Reading a nanobody interface with a phage tail assembly protein

The target is a phage tail assembly protein from Burkholderiales, or possibly one domain of it. Its sequence is: MAIKKGNAPKTIPAKLTIKGQGETNALNLTYRNLKSTEFKDFVESLQGKKDPFYPSVAVHIVAEWDTDYSLSIEGMQELEDERPGTLRAIIEGFHKSRQFALEKN

The binder is a nanobody, starting from this sequence: QVQLVESGGGLAKPGGSLRLSCVATGTLYNVLFMGWYRQAPGKDRELVAEIVLYGVLVYADSVKGRFTISRDDAKNAVYLQMSDLKSEDTAVYYCNINASTDPDNPGDFGDYWGQGTRVTVSS

The two are predicted to dock like this:
Amino acid sequence: MAIKKGNAPKTIPAKLTIKGQGETNALNLTYRNLKSTEFKDFVESLQGKKDPFYPSVAVHIVAEWDTDYSLSIEGMQELEDERPGTLRAIIEGFHKSRQFALEKN
Amino acid sequence: QVQLVESGGGLAKPGGSLRLSCVATGTLYNVLFMGWYRQAPGKDRELVAEIVLYGVLVYADSVKGRFTISRDDAKNAVYLQMSDLKSEDTAVYYCNINASTDPDNPGDFGDYWGQGTRVTVSS
Repeated sequence: MAIKKGNAPKTIPAKLTIKGQGETNALNLTYRNLKSTEFKDFVESLQGKKDPFYPSVAVHIVAEWDTDYSLSIEGMQELEDERPGTLRAIIEGFHKSRQFALEKN
Repeated sequence: QVQLVESGGGLAKPGGSLRLSCVATGTLYNVLFMGWYRQAPGKDRELVAEIVLYGVLVYADSVKGRFTISRDDAKNAVYLQMSDLKSEDTAVYYCNINASTDPDNPGDFGDYWGQGTRVTVSS
């Protein structure tokens, strides 16, 4: 399908590989495919706020996932407390899922 | 290959100051996170301060108002100015940069860590 105004996917399915604590785990999720300006405005709005940065971003960008942690600040904090580094991996996956690579000749 | 070189650690007295420096060698294309973590013996590594997306600064509650993170993109450097040091700041401090280094694959982020610089705060 050709690129047209407003026809970007609304969501992006992803599968993350989470390594840590001597384990390798899969996390299947769906990202909200926010416009770049919307994501930038949201992230900048967190500057100086009491809200925790990583949980706030994770809740904002994840629409659904295959784990039983809630999609909430509390669920994200619980996940990170049990598996440190997971929220950074989720944010990394968001950026990776939205990047494209040019085909090489 | 990206390598991170920390410096500036050492011994300080309570109320004192130290400035940590971290210089990245190699080419950074797409930086998501850059900052400082610390780890005291027997404890988990914890975030101290970070420059995240769009220049947003994140600080651990325990260091707010005492520590300041900054960057110098011309030198590929990140700094941590530590003031009003306390004994609980005693730890090994690690520089961390999460970035891609291949413009043909900008979504292939690497997580780079320095070897650490020790900070000891004691009377």

The site is mostly helical. One part holds target F39, V43, F53 and Y54, along with K40, E44 and the loop residue Q47. The other is more polar, with target R88, E92, H95 and K96 in helices and Q99 and K104 in loops. Numbering runs sequentially along each chain and follows no antibody scheme.

Nothing here is measured; every structure and every effect on binding is a model's prediction. Each candidate adds substitutions to the best design so far, the incumbent, and is compared with it.

Q: Is L32G+N98F harmful or helpful to the complex?

A: Harmful, by prediction. Binder L32 in CDR1 rests against target E92 and H95, and glycine keeps no steady contact. Binder N98 in CDR3 hydrogen-bonds to target E92, whereas phenylalanine lies against E92, H95 and K96 with no polar group to offer. CDR3 gains contacts elsewhere, while binder Y54 loses target E44. The added surface may not repay the lost leucine and hydrogen bond, though the two effects cannot be separated. The starting design remains the incumbent.

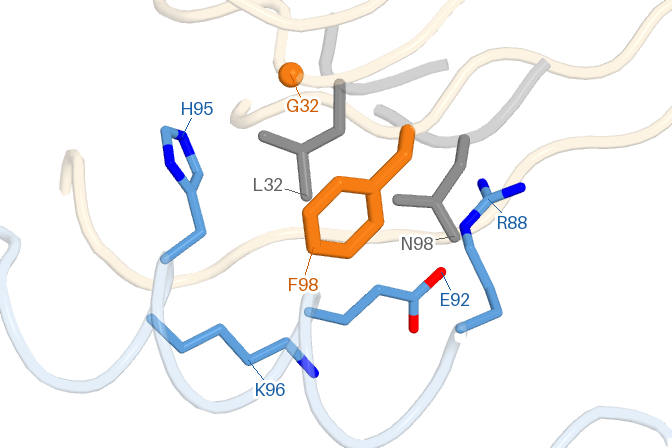
L32G+N98F near target R88, E92, H95 and K96, with old side chains gray, new ones orange and target residues blue. These views use one predicted model apiece and draw its polar contacts as dashes; the text counts only contacts that most of the models share.

Q: What verdict describes the binding consequence of F33G+V58T?

A: Improvement, the model predicts. Binder F33 in CDR1 touches target Y54, R88 and I91, and glycine gives all of that up. In CDR2, threonine at 58 meets target F53 just as valine does. Binder E50 now settles against target Y54, and binder L53 leaves target H95. Perhaps the ring crowds the polar groups around target R88, but this pair alone cannot assign the credit. Both substitutions carry forward in the new incumbent.

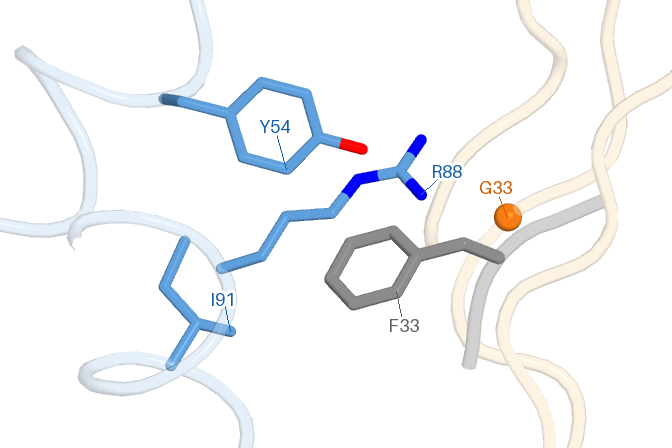
F33G with target Y54, R88 and I91.

Q: Does binding get worse or better with V56I?

A: Worse, according to the prediction. Binder V56 in CDR2 sits among target V43, Q47 and F53. Isoleucine keeps Q47 and F53 but loses V43. Both side chains are branched and hydrophobic, so the likely issue is shape: an extra carbon need not make a closer fit. The incumbent stays.

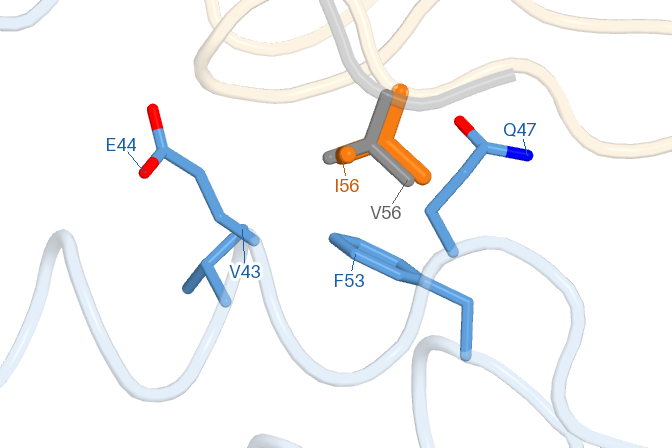
V56I with target V43, E44, Q47 and F53.

Q: Does L57N harm or help the complex?

A: It is predicted to harm it greatly. Binder L57 in CDR2 hydrogen-bonds to target Q47 through its backbone, and with asparagine the model cannot place the nanobody reliably. Asparagine has the same backbone atoms, so the contact itself does not explain this. The leucine side chain may help hold that stretch in position.

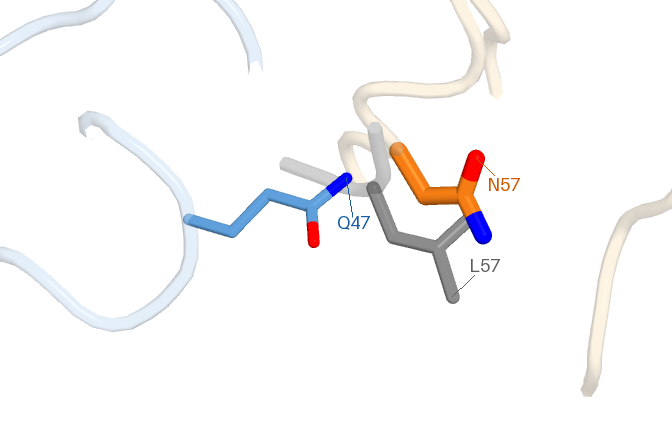
L57N with target Q47.

Q: What does L53K+D108S mean for binding?

A: Decline, and a steep one in the model. Binder L53 in CDR2 leans on target F39, and binder D108 in CDR3 forms a salt bridge with target K96. The candidate has no dependable bound arrangement. Placing a charge beside a hydrophobic contact could be costly, as could removing the partner of a lysine, and either might be responsible.

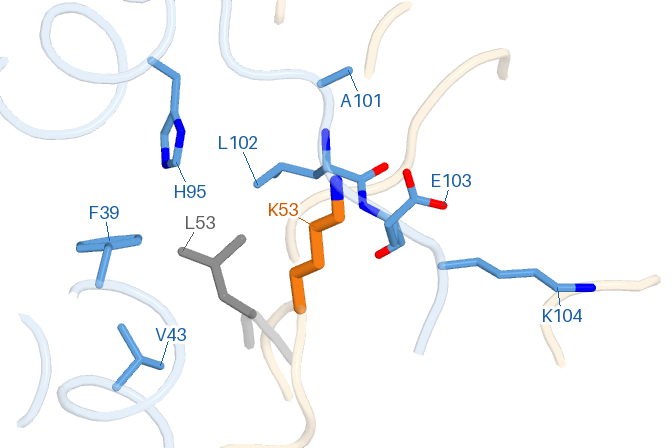
L53K overlaid on the incumbent's pose, with target F39, V43, H95 and A101 to K104.

Q: Can you tell whether binding gets worse or better with E50R+D111Q?

A: Far worse, the model suggests. Binder E50 in CDR2 and D111 in CDR3 both form salt bridges with target R88, and E50 also touches and hydrogen-bonds to target Y54. The candidate cannot be positioned with confidence. One negative charge turns positive and the other neutral, which plausibly leaves the target arginine facing repulsion.

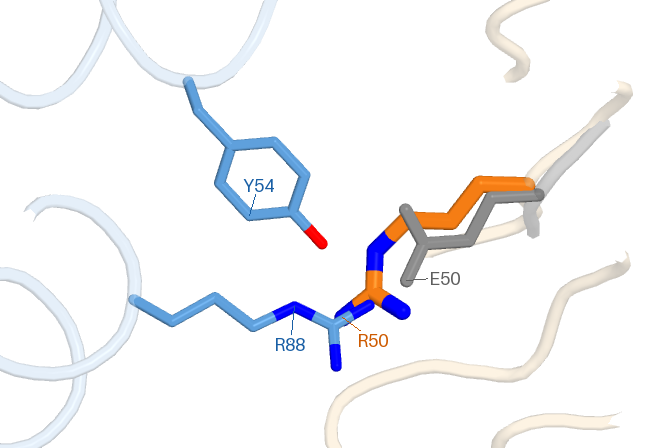
E50R overlaid on the incumbent's pose, with target Y54 and R88.

Q: Is L53G+V56M helpful or harmful?

A: Very harmful, as computed. In CDR2, binder L53 covers target F39, while V56 meets target V43, Q47 and F53. No trustworthy complex emerges for the candidate. Glycine removes a hydrophobic side chain and loosens the backbone, and methionine replaces a compact group with a long one. Either could upset the fit of this loop.

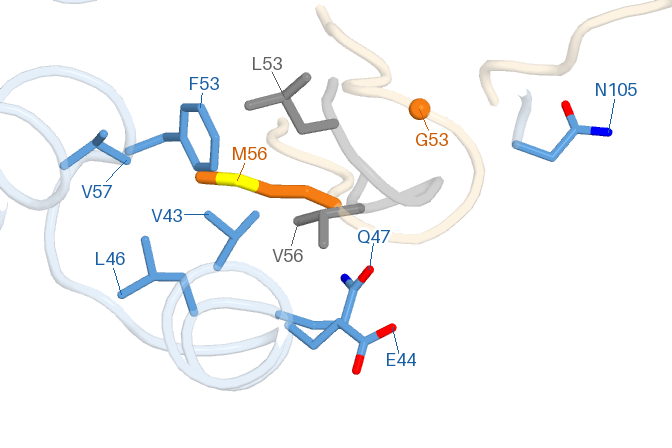
L53G+V56M overlaid on the incumbent's pose, with target residues including V43, E44, Q47 and F53.

Q: Which word sums up the effect of L32I+L57W?

A: Decline, predicted to be large. Binder L32 lies against target E92 and H95, and the backbone of binder L57 bonds to target Q47. After the substitutions, the nanobody's placement is uncertain. Isoleucine branches closer to the backbone, and tryptophan is much bulkier than leucine. Since L57N also fares badly, position 57 is a suspect, but L32I is not cleared.

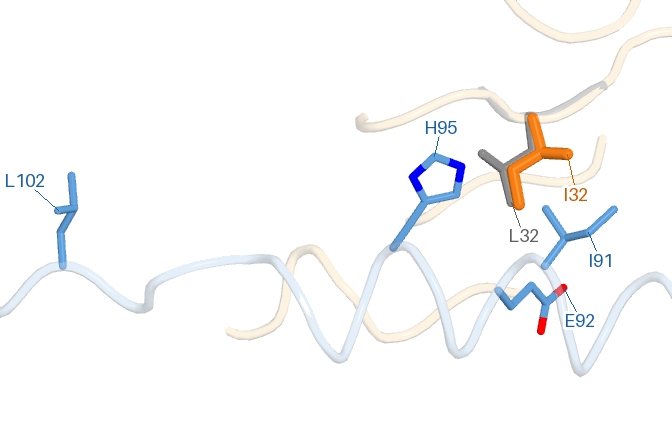
L32I with target I91, E92, H95 and L102.

Q: Is binding better or worse with N30F?

A: Much worse, by prediction. Binder N30 in CDR1 has no lasting contact with the target, yet with phenylalanine the model finds no convincing way to seat the nanobody. The contacts offer no explanation. A large ring might alter the loop's shape, so a residue outside the interface is not automatically free to change.

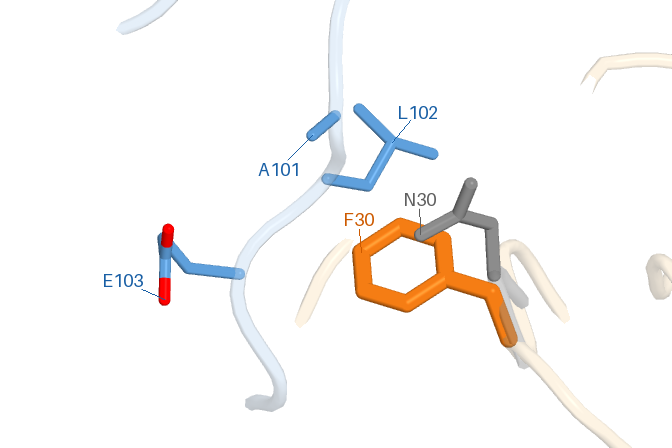
N30F overlaid on the incumbent's pose, with target A101, L102 and E103.

Q: Does L53G+N98F help or harm the complex?

A: The expected harm is severe. Binder L53 touches target F39, and binder N98 lies against target R88 while hydrogen-bonding to E92. The candidate yields no reliable structure of the complex. It removes both a hydrophobic side chain and a hydrogen-bonding amide. Each substitution has appeared in another losing pair, but neither has been tried alone.

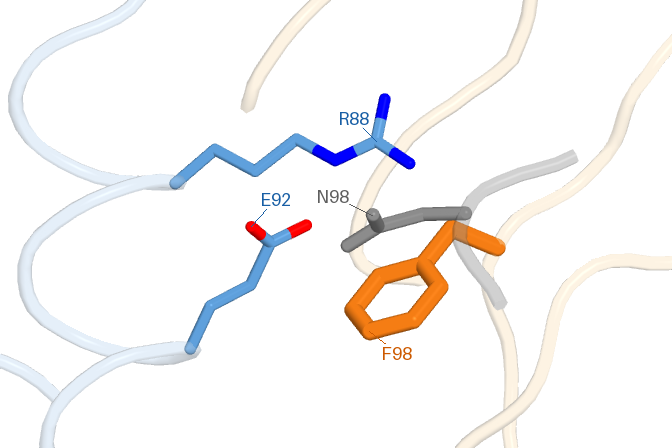
N98F with target R88 and E92.

Q: How does T58V+S100R affect binding?

A: Decline, says the model. Restoring valine at binder position 58 preserves the contact with target F53. At position 100 in CDR3, neither serine nor arginine touches the target steadily, but the salt bridge from binder D108 to target K96 disappears. The new positive charge might draw that aspartate away. The incumbent still carries F33G+V58T.

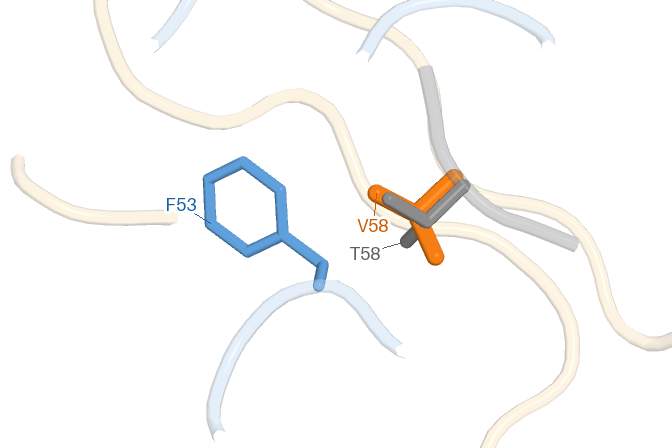
T58V with target F53.

Q: And does binding get worse or better with T58V alone?

A: Better, the model predicts. Both side chains touch target F53, but valine has a methyl where threonine has a hydroxyl, which probably suits an aromatic neighbor. Binder V56 gains target E44. Binder L53 leaves target F39, and binder E50 no longer presses against target Y54, although their hydrogen bond remains. This result points to S100R as the liability in the previous pair. The candidate becomes the incumbent, keeping F33G with V58 restored.

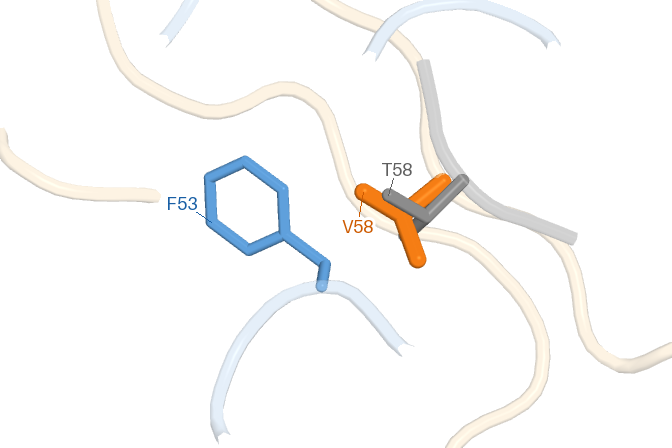
T58V beside target F53.

Q: Is N96Y+F109Q harmful or helpful to the complex?

A: Strongly harmful, in the prediction. Both positions are in CDR3. Tyrosine at 96 hydrogen-bonds to target R88, as asparagine does, and also lies against it. Binder F109 covers target E92 and H95, while glutamine keeps only E92. Binder V56 picks up target F53, but binder D111 loses its salt bridge to target R88, N98 loses its contact with that arginine, and G107 loses its backbone hydrogen bond to target Q99. Tyrosine may displace the arginine's other partners, or the loop may need its phenylalanine.

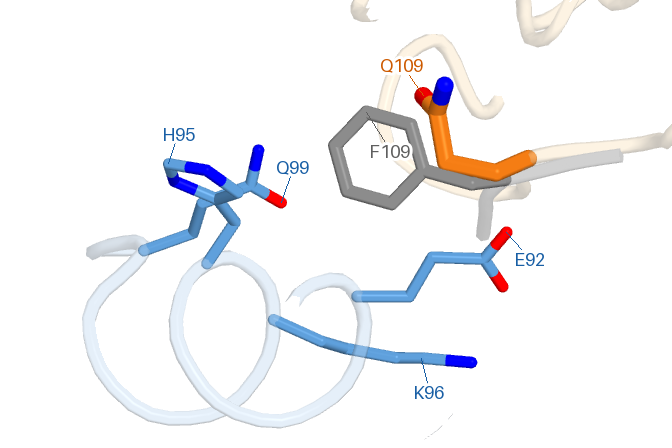
F109Q with target E92, H95, K96 and Q99.

Q: What verdict fits the binding consequence of V52L+P106V?

A: Decline, computed to be sharp. Binder V52 in CDR2 rests on target F53, and binder P106 in CDR3 only grazes target Q99. The model cannot settle on a placement for the candidate. Leucine may be too long for the space, or losing proline may loosen CDR3.

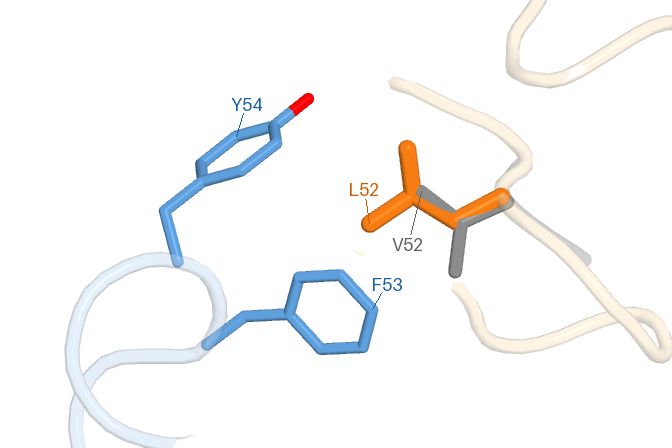
V52L with target F53 and Y54.

Q: Would you expect worse or better binding from L32F+N98Y?

A: Far worse is the prediction. Phenylalanine at binder position 32 keeps target H95 and exchanges E92 for target Y54 and I91. Tyrosine at 98 stays against target R88 and hydrogen-bonds to its backbone, giving up the bond to E92. Binder V56 also shifts from target E44 to F53. Both substituted positions let go of target E92, which may cost more than the larger rings gain.

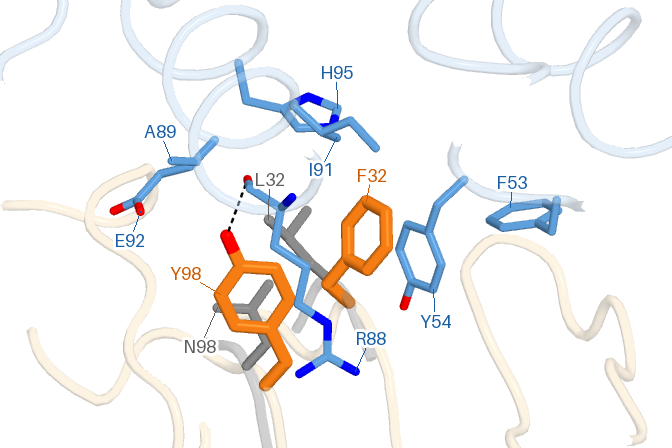
L32F+N98Y with target F53, Y54, R88, A89, I91, E92 and H95.

Q: Is L32N+F109M helpful or harmful?

A: Very harmful, as modelled. Binder L32 and F109 both lie against target E92 and H95. Asparagine merely brushes H95, and methionine hardly reaches target K96. Binder N98 loses its contact with target R88, while V56 gains target F53. The likely cost is the loss of hydrophobic cover over this helix, though neither substitution is isolated. The incumbent stays.

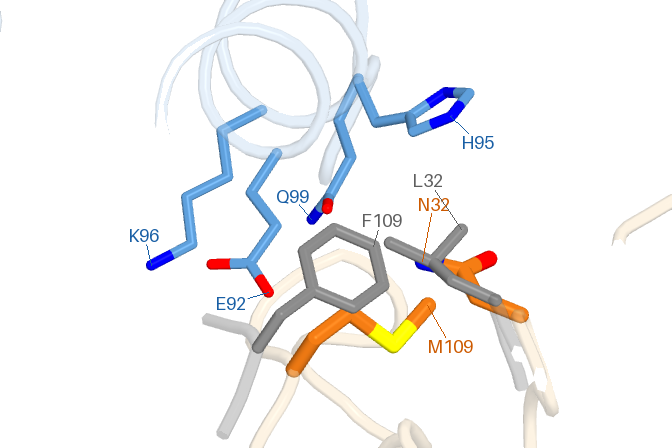
L32N+F109M with target E92, H95, K96 and Q99.

The best design overall differs from the start only by F33G. It is predicted to bind better than the start, so that substitution earns the credit, although the modelled interface is only moderately confident. Its sequence is: QVQLVESGGGLAKPGGSLRLSCVATGTLYNVLGMGWYRQAPGKDRELVAEIVLYGVLVYADSVKGRFTISRDDAKNAVYLQMSDLKSEDTAVYYCNINASTDPDNPGDFGDYWGQGTRVTVSS

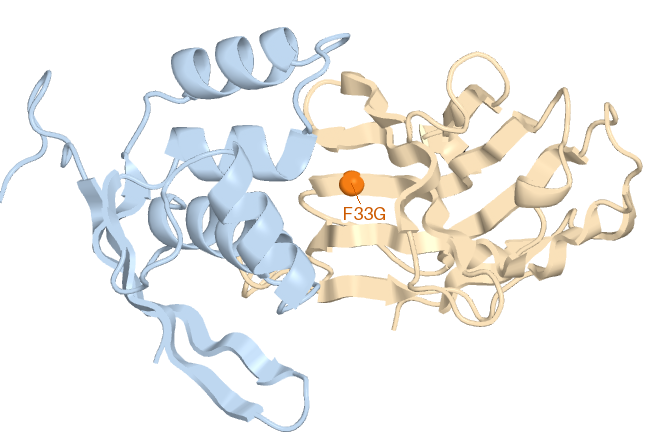
The whole final complex, with the target pale blue, the binder pale orange and the changed position, F33G, shown as orange spheres.

What, then, does this target want from a binder? Around target R88, the predictions favor acidic binder residues at E50 and D111, hydrogen-bonding side chains at N96 and framework Y37, and glycine over phenylalanine at 33. At target E92 and H95, they favor hydrophobic cover from binder L32 and F109, with the small amide of N98 bonding to E92. Binder D108 and D104 pair with target K96 and K104, and the backbone of binder G107 holds target Q99.

On the more hydrophobic side, the predictions favor compact valines: binder V52 and V58 against target F53, and V56 beside target V43, E44 and Q47. The ring of binder Y54 spans target F39, K40, V43 and E44, and binder L57 is best kept as leucine even though it bonds through its backbone.

The predictions argue against a longer side chain at binder position 56, a polar one at 57 or 58, phenylalanine at 30 and arginine at 100. On the weaker evidence of paired substitutions, they also discourage removing the acidic partners, replacing binder L32, L53 or F109, and putting aromatic rings at 96 or 98.